# Substitutions in a minibinder against SixA

The target is phosphohistidine phosphatase SixA from a candidate division Zixibacteria bacterium.

Target sequence: MRFYIVRHAQAKSKEEDPERPLTEIGRQEIKQTGSLAAEREMKNVTKIFHSGKARAKETAELLAEHTNPDIKPEEAQGLQPKDDPKHWVDRLKNGEFAGDVAVVGHLPHVARLATHLLCKNADEDFFDPHGASIFCLEQDEDKKWLLKWMITPETT

Starting binder: MSLLEQARELFEELVEAVGKEPGPEEYLKILEQAYRDVVELYRSGLPDMAGQHNAVIRVAEKYKDSLEVFKLSFKLIEVIAKLEDEIWRRLRQ

In silico complex, binder last:
Amino acid sequence: MRFYIVRHAQAKSKEEDPERPLTEIGRQEIKQTGSLAAEREMKNVTKIFHSGKARAKETAELLAEHTNPDIKPEEAQGLQPKDDPKHWVDRLKNGEFAGDVAVVGHLPHVARLATHLLCKNADEDFFDPHGASIFCLEQDEDKKWLLKWMITPETT
Amino acid sequence: MSLLEQARELFEELVEAVGKEPGPEEYLKILEQAYRDVVELYRSGLPDMAGQHNAVIRVAEKYKDSLEVFKLSFKLIEVIAKLEDEIWRRLRQ
């Protein structure tokens, strides 16, 4: 099973637009990382969740378009910037999903979630991925999470 | 500074930090081998560095109570992932 952790793409500031939609730069960032991820097997994703914030929802919609356009992204609990990463750690541990899953969220939560999965309940946020970055985690037969790859727009 | 040079510096800092921890010998060998593999893979244009990401994660997990080791490990993981991604992008050309 693969689990994809995505930081929403660049969004407008609250001063520019209180709904904070994606900037044009942000839309191009996620199209680019999504297309690269599709070539690295993210076409097999079966569900894409987001926090419900405009910037995460728009990122999830563009991600679906470039990985598996049959998916309609869904809002889910536990993906807000300050949410406890244990919520999603527990959902994954309980074997809730049959196929590959993606979540689109925010810093610091996405960094804390990655470190919890990779380092057995560590809770740090030193990982500071650029917006639109995609982490591919893969679970081995012993239920240990491994980092398969990471894609960032900074390398384009 | 190049991504490869950034990786080298982070490997050196991490080796120094791990060397201060209890029982470091196994993990210093892991880091030494991971660095050699990253350099070889990058210079050979071979993109799969998952083994090297996960070697550094093993170090981070062992010493997760050391803030310095944990922070350096995740900075290094990010740089290694960027090196891998750079190779993948070249292969699309």

All structures here are predictions, and every binding outcome is computed from their interfaces rather than measured.

## 1. H53→F

H53, in the binder's third helix, rests against the target's strand residue L147. The mutant is predicted to stabilize the complex and becomes the parent sequence. F53 keeps L147 and also reaches the target's K148, probably covering more of this strand than histidine does.

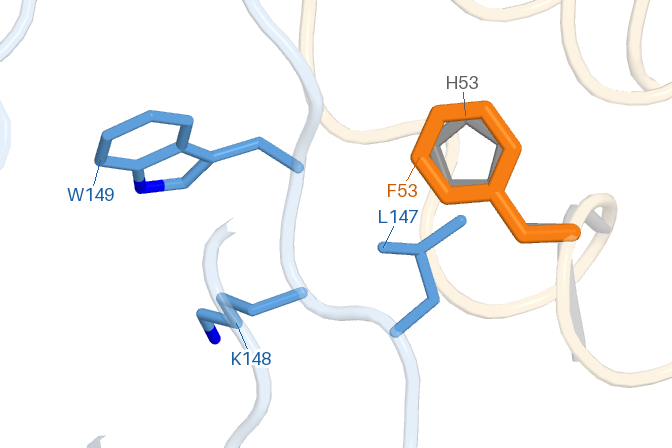
H53→F beside the target's L147, K148 and W149, with the old side chain gray, the new one orange and target residues blue. The close-ups each come from a single predicted structure, whose polar contacts are dashed; a bond that most other predictions lack is treated as absent in the text.

## 2. D65→G

The binder's loop residue D65 has no consistent contact with the target. Predicted binding is essentially unchanged, so the parent sequence stays. Glycine makes no steady contact either, which likely explains the indifference.

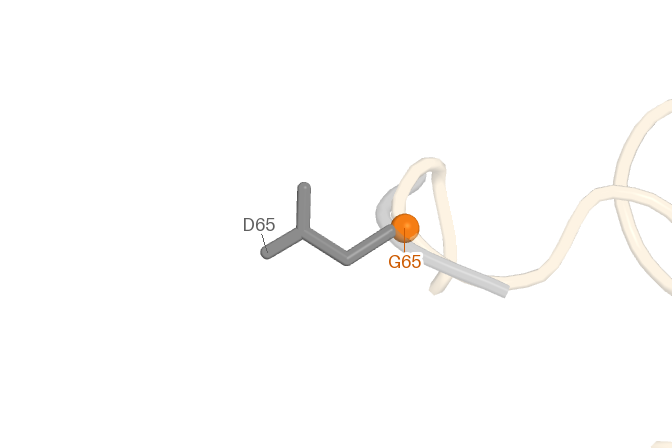
D65→G, with no target residue near enough to draw.

## 3. D85→V

In the binder's fourth helix, D85 only grazes the target's L36, I151 and T152. By the model, the mutant is more likely to bind, and V85 is carried forward. Valine settles against the target's I151. A small hydrophobic group plausibly suits that neighbor better than a carboxylate, which is costly to shield from water.

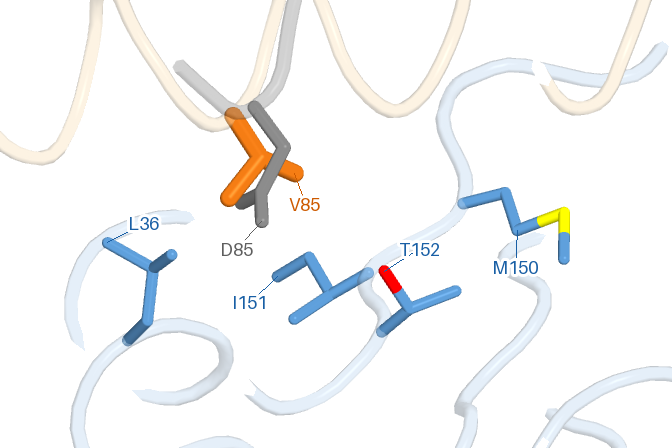
D85→V near the target's L36, M150, I151 and T152.

## 4. E61→D

E61, in binder helix 3, touches the target's C119 and forms a salt bridge with its K144. The substitution leaves predicted stability about level and is not kept. The shorter D61 retains C119 but loses the bridge, suggesting that this ion pair contributes little.

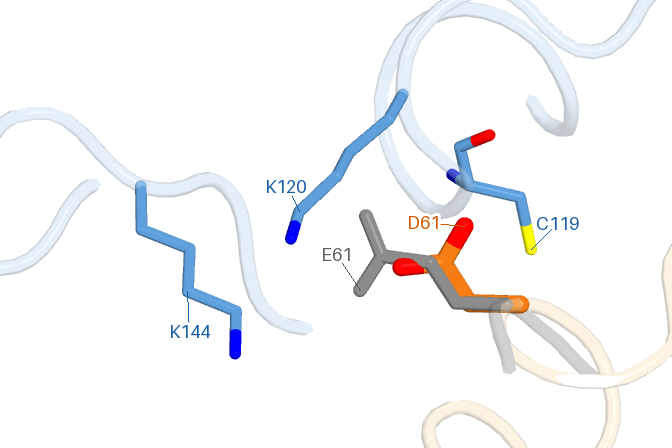
E61→D with the target's C119, K120 and K144.

## 5. E78→G

E78 extends from binder helix 4 onto the target's F127 and M150. The model finds the mutant about as likely to bind as the parent sequence, which stands. G78 merely brushes M150, so the glutamate's contacts appear dispensable.

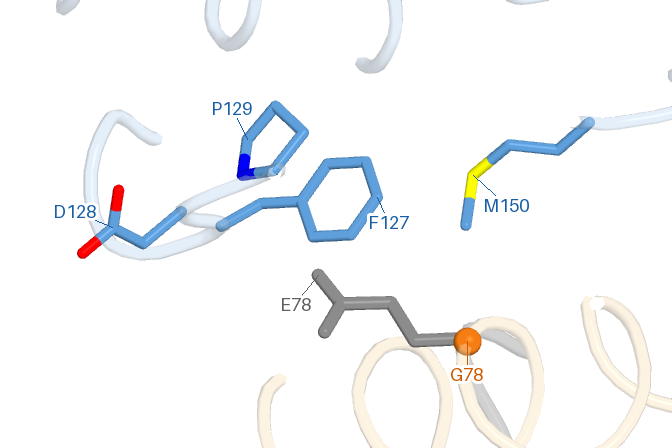
E78→G facing the target's F127, D128, P129 and M150.

## 6. E61→A

The binder's E61, lying against the target's C119 and paired with its K144, now becomes alanine. No real change in stability is predicted, and E61 stays. A61 still touches C119, while the salt bridge disappears, as do the hydrogen bonds from the binder's R89 to the target's Q32 and T152. Negative charge seems unnecessary at position 61.

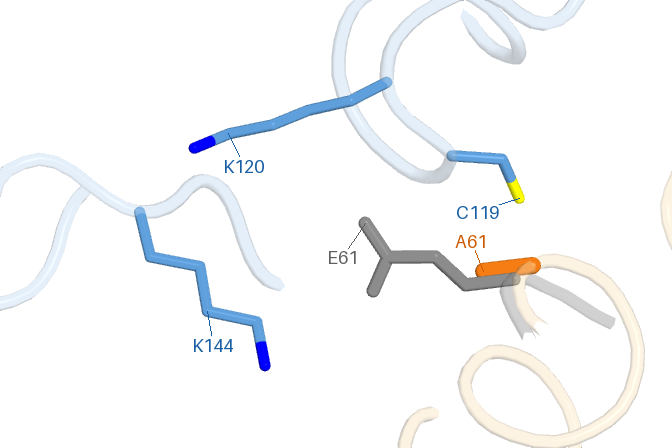
E61→A beside the target's C119, K120 and K144.

## 7. F74→W

F74, in binder helix 4, contacts the target's T115, C119, F126 and F127. Modelled binding holds steady, and the substitution is set aside. W74 keeps both phenylalanines and trades T115 and C119 for L118. Either large aromatic side chain can apparently cover this hydrophobic patch.

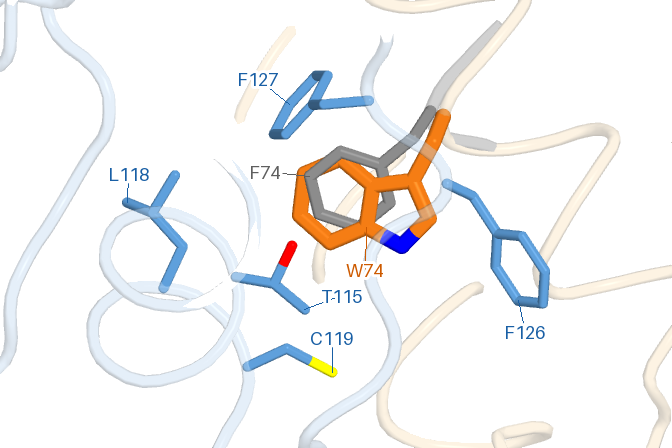
F74→W among the target's T115, L118, C119, F126 and F127.

## 8. F53→Y

In the current parent sequence, F53 lies along the target's L147, K148 and W149. Tyrosine has a neutral predicted effect, so phenylalanine remains. Y53 meets the same residues, and its hydroxyl seems to find no useful partner.

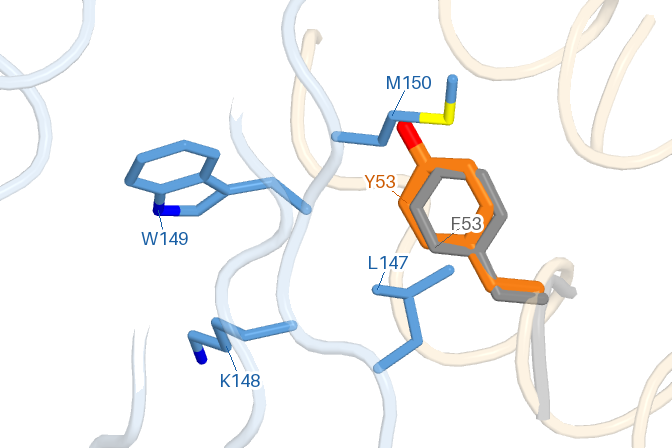
F53→Y along the target's L147, K148, W149 and M150.

## 9. N54→D

N54, in binder helix 3, touches the target's L146 and hydrogen-bonds to the backbone of its L147. The complex is predicted to be about equally stable, and N54 is retained. D54 gives up both interactions but forms a salt bridge with the target's K144, so gain and loss may cancel.

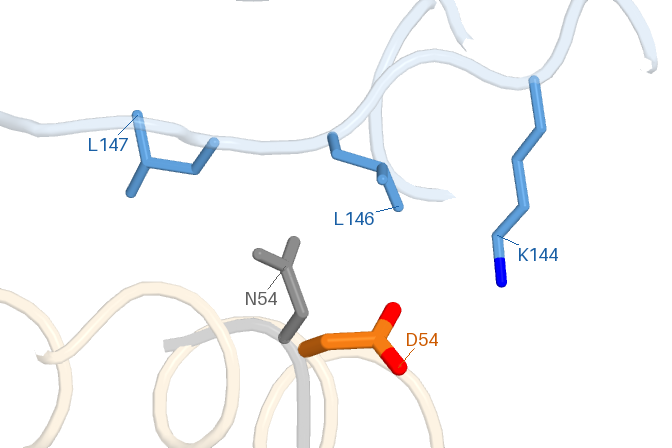
N54→D near the target's K144, L146 and L147.

## 10. E78→I

Isoleucine replaces the binder's E78, which sits against the target's F127 and M150. By the model, binding is neither more nor less likely, and the parent sequence is unchanged. I78 touches the same residues. With glycine also tolerated, side-chain chemistry seems to matter little here.

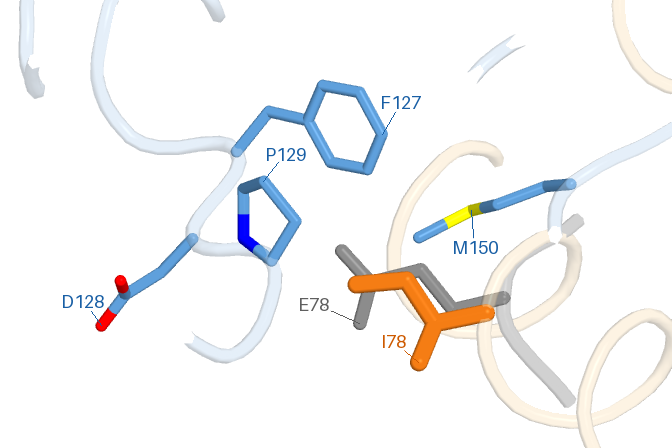
E78→I facing the target's F127, D128, P129 and M150.

## 11. F70→K

F70, in binder helix 4, spreads across the target's T115, C119, A122, E124 and F126. The substitution is predicted to stabilize the complex and joins F53 and V85 in the parent sequence.

K70 touches only F126, and the binder repositions on the target. The binder's A60 now meets F126, and its F74 reaches D128 and P129, while its I57 leaves L118 and its E78 leaves F127. The benefit may come from this new seating, which the bulky ring could have hindered. The target's loop is acidic, but K70 shows no salt bridge to it.

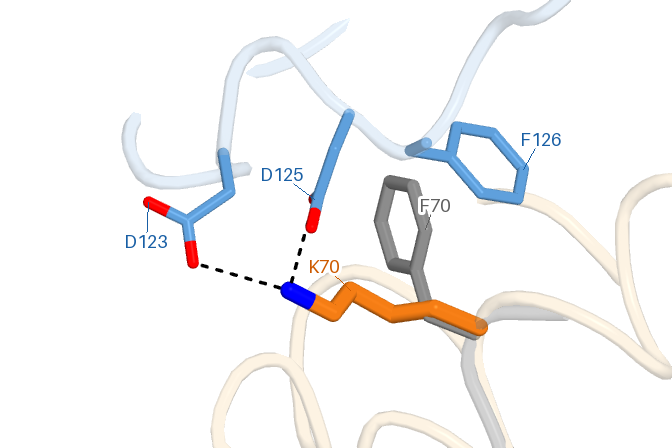
F70→K near the target's D123, D125 and F126, with the old binder overlaid on the new pose.

## 12. A81→E

A81, in binder helix 4, sits against the target's M150. The mutant is less likely to bind, by the model, and is dropped. E81 keeps M150, adds the target's I151 and hydrogen-bonds to T152, including its backbone, while the binder's F74 loses the target's F135. The new bonds may not repay the cost of placing a larger, charged group against hydrophobic residues.

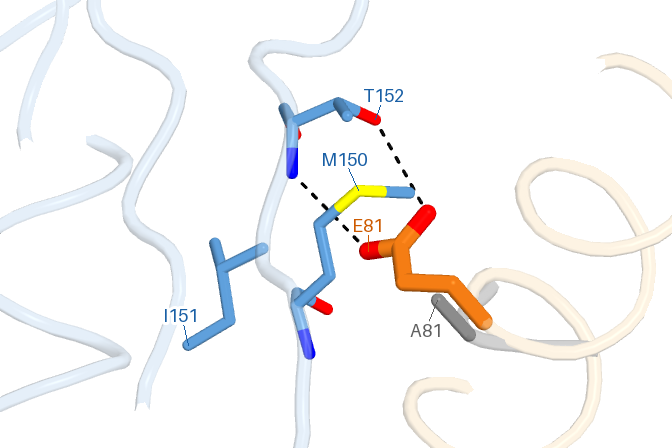
A81→E beside the target's M150, I151 and T152.

## 13. I77→V

I77, also in binder helix 4, leans on the target's F126. Predicted stability barely moves, so I77 stays. V77 meets the target's F127 instead, and the binder shifts again. Its I57 regains the target's L118, while its A50, F53 and A60 lose K148, W149 and F126, respectively. The exchanges seem to balance.

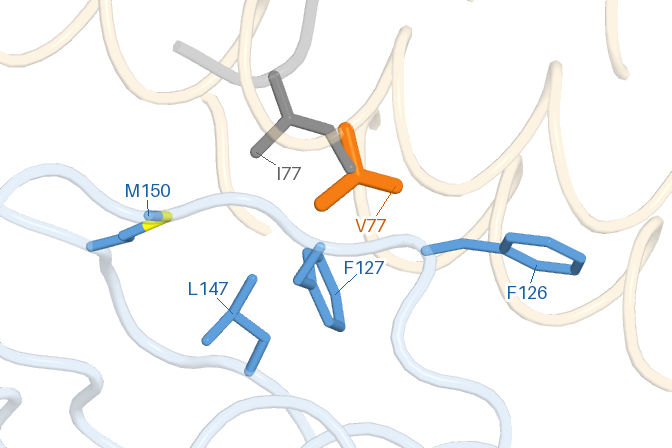
I77→V with the target's F126, F127, L147 and M150.

## 14. F74→V

The binder's F74 now nestles among the target's F126, F127, D128, P129, F135 and M150. Valine is predicted to destabilize the complex and is not adopted. V74 reaches only F126, probably leaving a hydrophobic hollow unfilled. Tryptophan's tolerance in the earlier pose also fits a need for bulk.

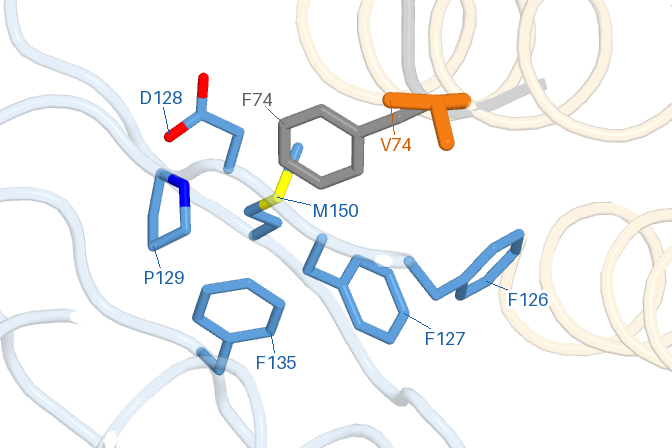
F74→V amid the target's F126, F127, D128, P129, F135 and M150.

## 15. F53→W

The binder's F53, spanning the target's L147, K148 and W149, becomes tryptophan. The model makes this mutant less likely to bind, so F53 remains. W53 keeps those contacts and adds a hydrogen bond to the L147 backbone, but the binder's A50 loses K148. The wider ring may crowd the helix against the strand, though the contacts alone do not settle the cause.

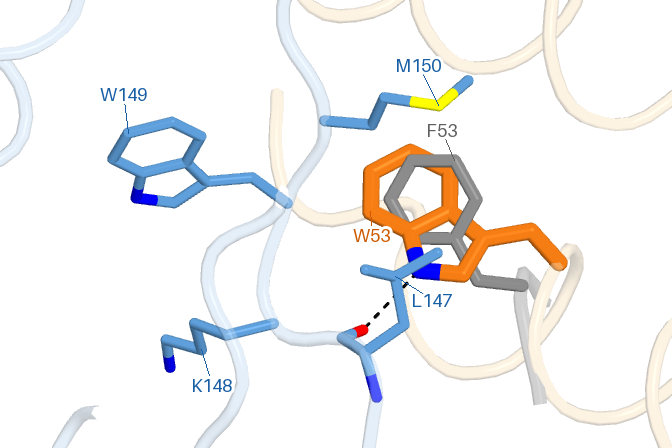
F53→W against the target's L147, K148, W149 and M150.

## 16. F53→K

Lysine takes the place of the binder's F53 over the target's L147, K148 and W149. Computed stability is much the same, and the parent sequence stands. K53 touches L147 and hydrogen-bonds to the K148 backbone, while the binder's E84 loses its salt bridge with the target's R40. A long carbon chain with a polar tip can apparently stand in for the ring.

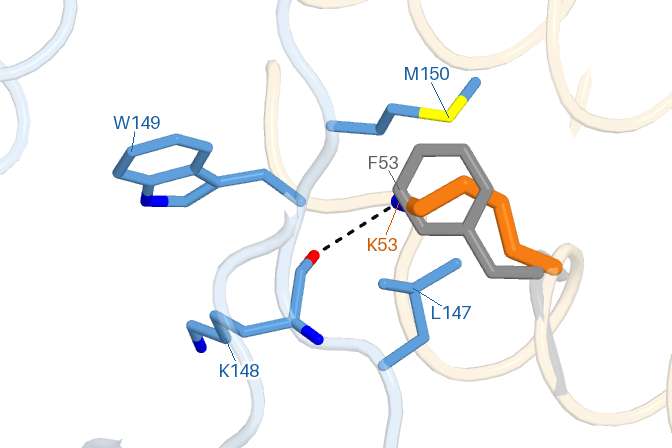
F53→K along the target's L147, K148, W149 and M150.

## The resulting design

The best design combines H53→F, D85→V and F70→K. It is predicted to be far more likely to bind than the starting binder, and its modelled interface is confident.

Final binder: MSLLEQARELFEELVEAVGKEPGPEEYLKILEQAYRDVVELYRSGLPDMAGQFNAVIRVAEKYKDSLEVKKLSFKLIEVIAKLEVEIWRRLRQ

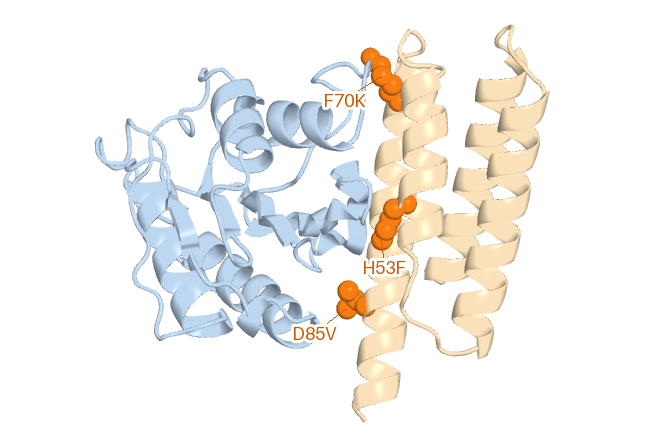
The final complex, with the target pale blue, the binder pale orange and side chains that differ from the start as orange spheres.

## What the target wants

The predictions favor hydrophobic coverage of the target's F126–P129 loop and neighboring F135 and M150. Binder position 74 needs a large aromatic side chain here, while I57, A60 and I77 gather around the target's F126. At binder position 70, lysine is preferred to phenylalanine, apparently through a change in pose.

Along the target's L147–I151 strand, the model favors phenylalanine at binder position 53, with tyrosine or lysine comparable. It prefers small nonpolar residues at 81 and 85: alanine by the target's M150 and valine by its I151. Binder positions 61, 65 and 78 tolerate the replacements tried, as does 54. Salt bridges from the binder's D48, E84 and R89 to the target's K148, R40 and E154 complete the interface, though none of these residues is substituted.

The predictions argue against a small side chain at binder position 74, histidine or tryptophan at 53, and acids at 81 or 85. An added hydrogen bond does not by itself make a better predicted binder.